# A nanobody interface on L-2-amino-thiazoline-4-carboxylic acid hydrolase

Alanine-rich helices offer a binder little side-chain surface to grip, while exposed carboxylates are costly to strip of water. This site on L-2-amino-thiazoline-4-carboxylic acid hydrolase posed both problems: two helical stretches rich in small nonpolar residues flanked a loop bearing aspartates and phenylalanines. None of the binders was made or assayed, and all structures and outcomes were computed.

Target sequence: MTDPAVRAENLSQELDFAFRNRADLYRLFLDELTAELGAERAEAIMIRTIEQRGREVAAAAFADFGPNDAPAIGEAFLAVSPDGGRMYPTDVERSEHRIAFKVKRCPLKDAWVEAGVGEEKLATLCRIAGAFDRGLFEATGVRFDNVTWTPGHGSGCCHIALTNRDAA

Starting nanobody (VHH): QVQLVESGGGVVQPGRSLRLSCAASGFTFSNYMEGWYRQAPGKQRELVAYIISGSGLTRYADSVKGRFTISRDNSKNTMYLQMNSLKPEDTAVYYCARKILTPTGKRYWGQGTQVTVSS

Predicted structure:
Amino acid sequence: MTDPAVRAENLSQELDFAFRNRADLYRLFLDELTAELGAERAEAIMIRTIEQRGREVAAAAFADFGPNDAPAIGEAFLAVSPDGGRMYPTDVERSEHRIAFKVKRCPLKDAWVEAGVGEEKLATLCRIAGAFDRGLFEATGVRFDNVTWTPGHGSGCCHIALTNRDAA
Amino acid sequence: QVQLVESGGGVVQPGRSLRLSCAASGFTFSNYMEGWYRQAPGKQRELVAYIISGSGLTRYADSVKGRFTISRDNSKNTMYLQMNSLKPEDTAVYYCARKILTPTGKRYWGQGTQVTVSS
């Protein structure tokens, strides 16, 4: 029988590989679409695709929330974060009508940096990945704001804020 | 074996109170949304109230706000719905549900308990 601690480490490594594999697919699809259609159209297609995936997750897991449930939506989003949040270490700011996340590390961005992706393409991939959050949160009706990584940002990644639709 | 078991339904007069319980067992996830739903004859099932594990945030349907209170006793792994000032419009089968907070949104339902509010 596998020791529970050894099994947990193996699953952690499998999770890390799954994120790397997803990141590699984003990069390869962006490359192929760029070669066929040019960079502007490639990004637009991938953004629409990833945004639709966000809408699917909203329908599956977030359907019970409404446009003035931003704090509850944020808590649910943190609760679904893989491996108890290990994959996306995040600082959280909470208030009565708003919740905000400062993502400190993103496993997709890390994989792209490791693959030698240049800064301009890295920012493009981060915008594409960020479309998931837009699809997810806008489907609930809250106000969604996101700032994805850009050159000069340094370490860290997305800053996401959810605000109740009716807040002043 | 995951299981949700409701209790506390019954027949009551308008203006009275009932307390529903939902005992959970067999769950291994610690992150979930729990809720009460109801389905009146000829209507779609609707959310009545929910509570988020961990944070304890609650929300109520407008039709029950101020009259119903959702709560939880973690030591008993049991969720409650305190229903005060009951109206005939509250007559329904009440279901507890637990949604595991994952991207697939897997949801588990209890069997339902009948609440009837009539003279």

Numbering ran sequentially along each chain, without an antibody scheme. Initially, binder Y37, K99 and R107 made polar contacts with target D64, and binder R59 paired with target D69. Binder M33, Y50 and I52 lay against target F65, while binder N31, S55, L57 and L101 met the helical stretch beyond it. Each design was made from, and compared with, the best so far, called the baseline.

## CDR3 and the target loop

With T104E, predicted affinity was higher. Both threonine and glutamate at this CDR3 position only grazed target A60, but neighboring binder P103 gained contact with target V57. The benefit may therefore have come from a shift in CDR3. This design became the baseline.

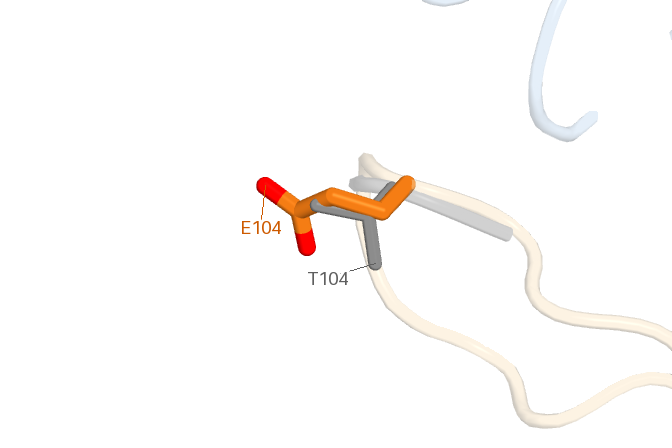
T104E is shown with the old side chain gray and the new one orange; target residues, blue in other close-ups, are too distant to appear. Dashes in these pictures mark polar contacts in a single prediction; the discussion ignores those that don't recur across predictions.

M33A+E104A produced a large predicted loss, and the binder could not be placed reliably. In CDR1, M33 had rested against target D64 and F65, whereas binder E104 was peripheral. Losing methionine's long nonpolar side chain was the likelier cause, although the substitutions were not separated.

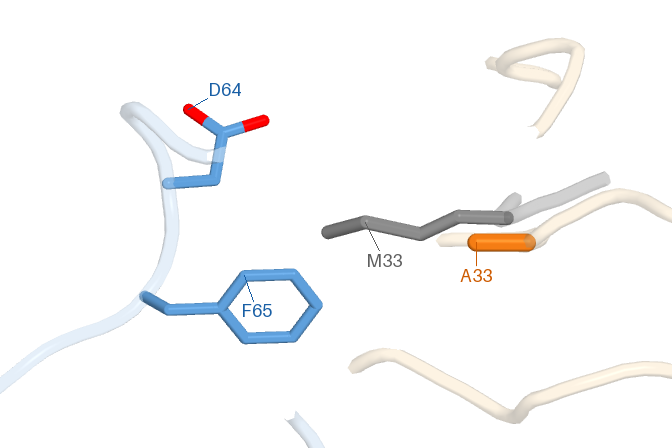
M33A is shown with target D64 and F65.

## CDR2 and the contacts around the target aspartates

G54T+T58I, both in CDR2, gave a large predicted gain and was carried forward. T54 reached target A79, where glycine had made no persistent contact, and binder I52 moved from target F65 to E75. Position 58 had no stable target partner before or after. Threonine's methyl group plausibly suited the small alanine surface, but neither substitution could be credited alone.

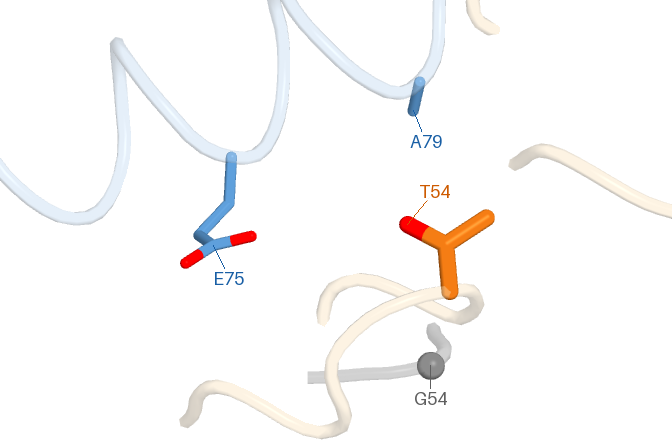
G54T is shown with target E75 and A79.

R59W+K99M was far inferior by the score and yielded no dependable complex. In CDR2, R59 had formed a salt bridge with target D69 and a hydrogen bond to the target N68 backbone. In CDR3, K99 had done likewise with target D64 and the A61 backbone. Removing two positive charges probably left this acidic loop poorly complemented.

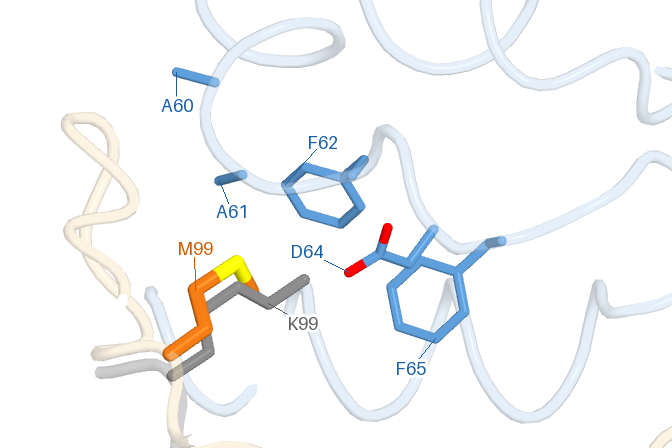
K99M is shown with target A60, A61, F62, D64 and F65.

Predicted affinity was much lower for M33A+I58T, whose binding orientation was unresolved. Alanine lacked the reach that had brought binder M33 to target D64 and F65, while binder I58 had held no lasting contact. Two large losses sharing M33A suggested that methionine mattered.

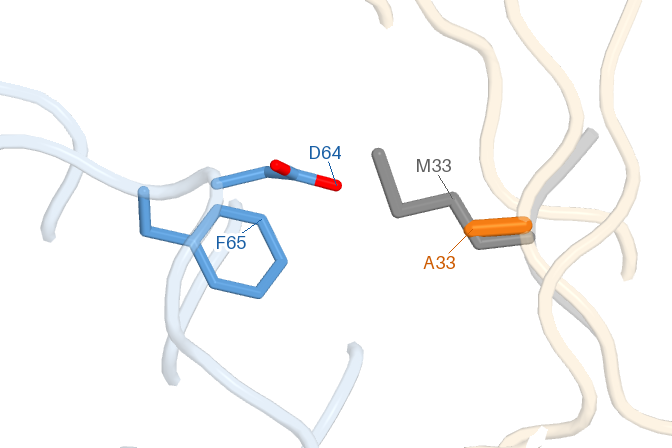
M33A is shown beside target D64 and F65.

A large predicted loss followed R59W+G105P, again without a reliable placement. Tryptophan could not reproduce the binder's salt bridge to target D69. In CDR3, G105 had only brushed target A60 and A61, but proline may have restricted a backbone that needed glycine's freedom. Either change could have been responsible.

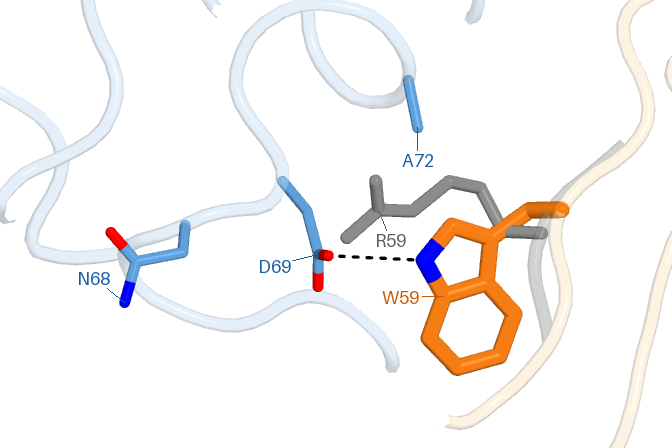
R59W is shown with target N68, D69 and A72.

Y50N+R107S lowered predicted affinity. The CDR2 tyrosine had covered target F65 and A72, and the CDR3 arginine had paired with target D64; neither smaller replacement kept a regular contact. Binder M33 also lost target D64, and binder R59 and K99 lost their hydrogen bonds to the target backbone. New packing by binder R59 and L101 apparently did not compensate.

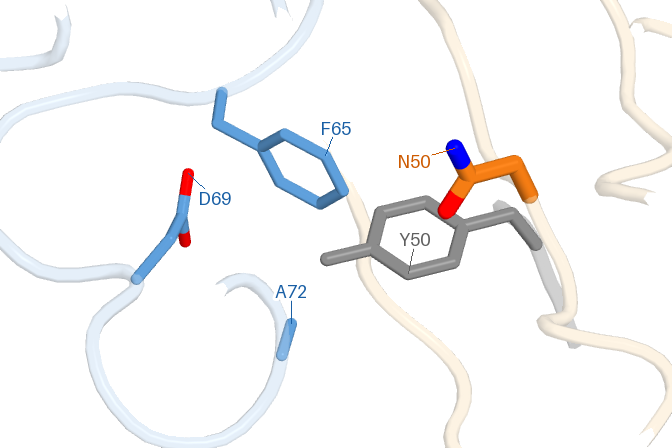
Y50N is shown with target F65, D69 and A72.

F29Y+R107K was superior by the score and became the baseline. Binder K107 preserved the salt bridge to target D64, so either positive side chain could supply that pairing. Position 29 in CDR1 made no sustained target contact with either ring. The contacts did not explain the gain.

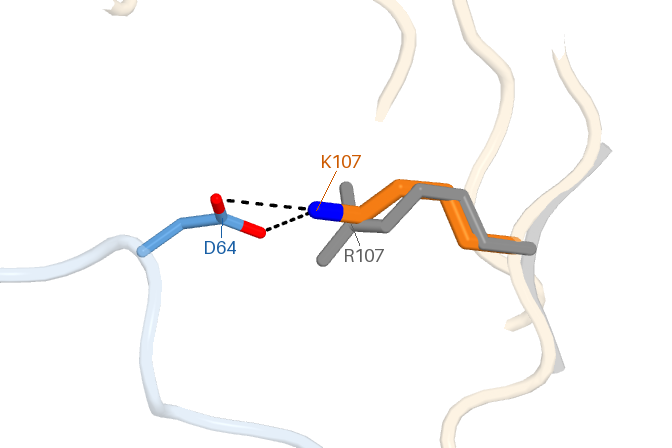
R107K is shown with target D64.

## Packing against the target phenylalanine and helices

M33R+L57V had much lower predicted affinity, and no credible binding geometry emerged. Arginine introduced a charge where binder M33 had met target D64 and F65, while valine shortened the CDR2 side chain that had reached target P71 and A72. Despite the nearby aspartate, position 33 may have needed nonpolar packing, though the valine could also explain the loss.

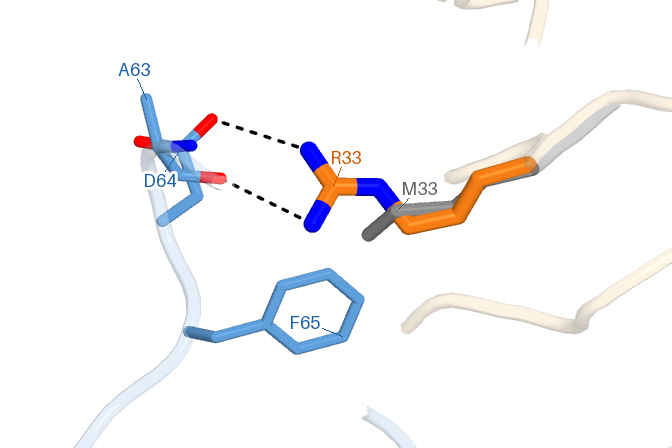
M33R is shown with target A63, D64 and F65.

The CDR3 pair K99R+T102Y brought a predicted loss. Binder R99 retained the salt bridge to target D64, but its hydrogen bond moved from the backbone of target A61 to that of A60. Binder T102 had skimmed target A61 and V80, and tyrosine skimmed only V80. CDR2 contacts also shifted, with I52 trading target A72 for F65 and Y50 gaining a hydrogen bond to target D69. Conserving charge thus did not conserve the interface geometry.

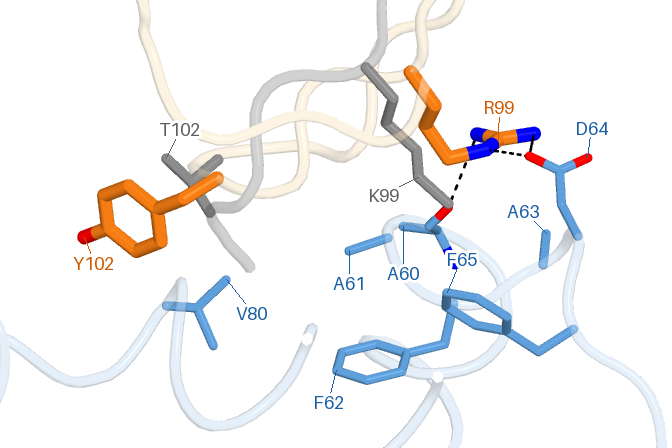
K99R+T102Y is shown with target A60 through F65 and V80.

For L101K+T102I, also in CDR3, the predicted loss was large, and the binder's position became uncertain. L101 had lain against target A76 and A79, whereas T102 had made only glancing contacts. Lysine probably suited that patch poorly, since alanine methyl groups cannot offset the cost of burying a charge. A contribution from isoleucine remained possible.

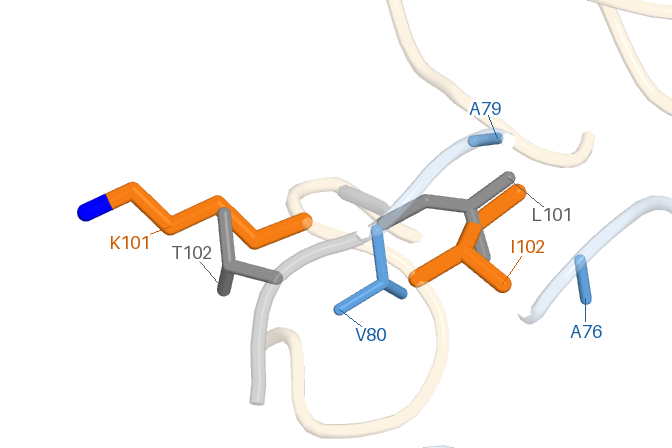
L101K+T102I is laid onto the baseline pose, with target A76, A79 and V80.

Y50L alone was inferior by the score. Where the binder's tyrosine had engaged target F65 and A72, leucine kept only a marginal contact with F65. Binder M33 lost target D64, binder L101 shifted from target A76 to V80, and binder I52 picked up A76. Hydrophobicity alone seemed insufficient without tyrosine's reach and flat ring.

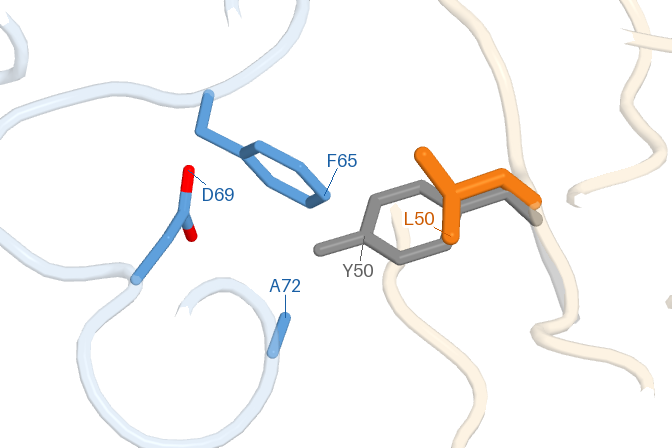
Y50L is shown with target F65, D69 and A72.

With Y50P, predicted affinity was far lower. Proline kept neither of tyrosine's contacts, and binder T54, L57 and L101 lost target A79, P71 and A76, respectively. These scattered losses suggested that proline had also distorted the backbone supporting CDR2.

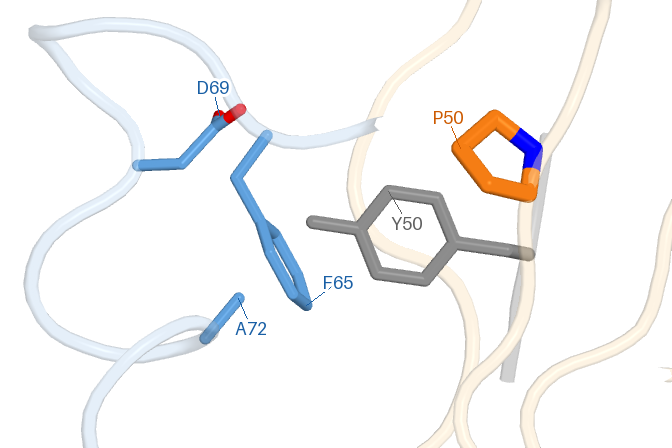
Y50P is shown with target F65, D69 and A72.

I52V+T102S caused a large predicted loss. Binder I52 had fitted against target A72 and E75, but valine, one carbon smaller, held neither. Binder S102 kept threonine's faint contacts with target A61 and V80. This pointed to reduced reach at position 52, without isolating it.

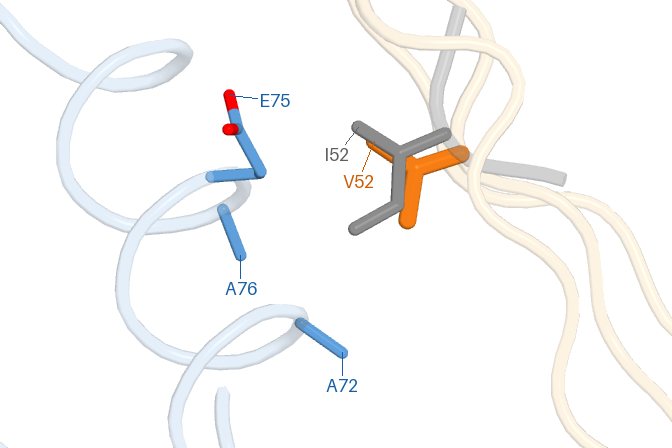
I52V is shown with target A72, E75 and A76.

I52R+K99W was far inferior by the score, with no well-defined complex. Arginine might in principle pair with target E75, but it replaced a compact nonpolar side chain beside target A72. Tryptophan added bulk and removed the binder K99 amino group that had engaged target D64 and the A61 backbone. Both were plausible liabilities.

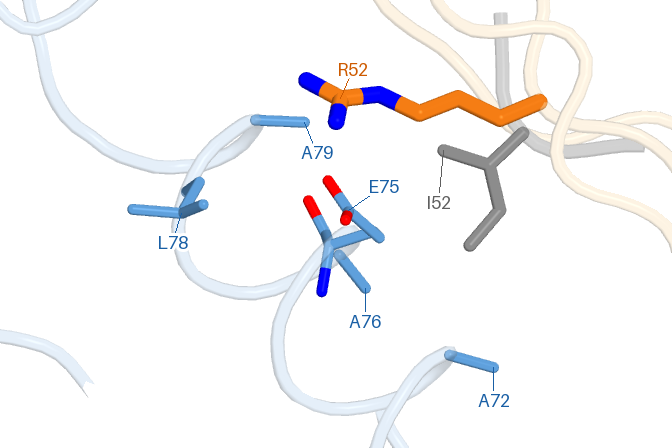
I52R is laid onto the baseline pose, with target A72, E75, A76, L78 and A79.

Predicted affinity was lower with M33V+K99F. Binder V33 lost target D64 and scarcely reached F65. Binder F99 still lay against target A61 but formed neither the salt bridge nor the hydrogen bond, while binder L101 gained target V80. Nonpolar contacts may have preserved the pose without replacing what was lost.

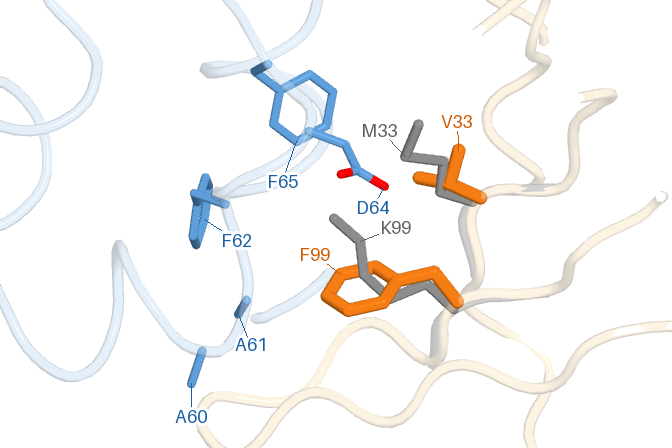
M33V+K99F is shown with target A60, A61, F62, D64 and F65.

Y50H+G105Y led to a large predicted loss and left the binding mode undetermined. Histidine offered target F65 and A72 a smaller, more polar ring than the binder's tyrosine had. Replacing binder G105 with tyrosine may have crowded target A60 and A61 or strained CDR3. The two effects could not be distinguished.

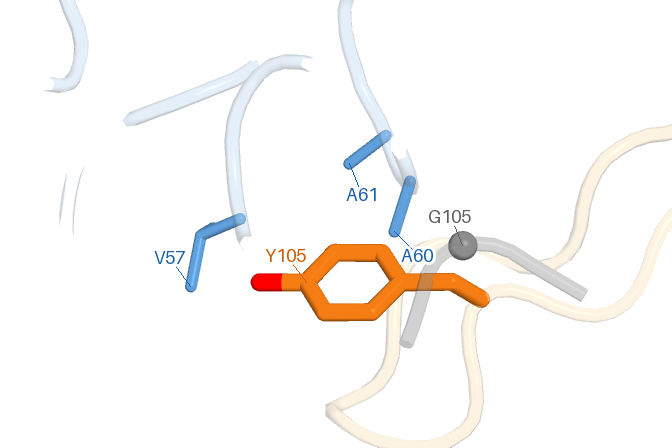
G105Y is shown with target V57, A60 and A61.

## The interface as a whole

The best design carried F29Y+G54T+T58I+T104E+R107K. Its predicted affinity was much higher than that of the starting nanobody, and its interface was modelled with confidence.

Final sequence: QVQLVESGGGVVQPGRSLRLSCAASGFTYSNYMEGWYRQAPGKQRELVAYIISTSGLIRYADSVKGRFTISRDNSKNTMYLQMNSLKPEDTAVYYCARKILTPEGKKYWGQGTQVTVSS

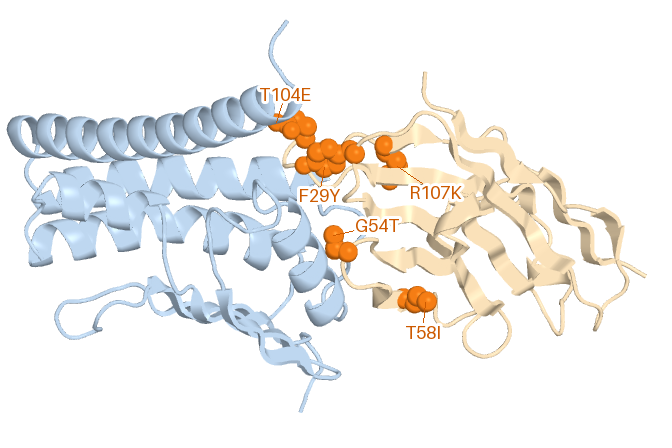
The whole final complex is shown with the target pale blue, the binder pale orange and side chains that differ from the start as orange spheres.

The predictions favored polar partners around target D64: lysines at binder positions 99 and 107, and a hydrogen bond from framework Y37, which was never varied. Beside them, they favored the long nonpolar side chain of binder M33 and the aromatic ring of Y50 against target F65. The evidence was most direct for Y50, which was replaced on its own.

Along the target helices, the preferred surface was largely nonpolar and long enough to reach small side chains. Binder I52 and L57 converged on target A72, binder T54 and L101 met target A79, and binder P103 touched target V57 and V80. Binder R59 was less certain, since it was replaced only alongside other substitutions and was not among the final model's contacts.

The changes to avoid, inferred mostly from paired substitutions, were shortening binder positions 33, 50, 52 or 57, adding positive charge at 33, 52 or 101, and replacing K99 or G105. Overall, the predictions favored positive charge directed at the target's acidic loop, with closely fitted, uncharged side chains over its F65 ring and helical alanines.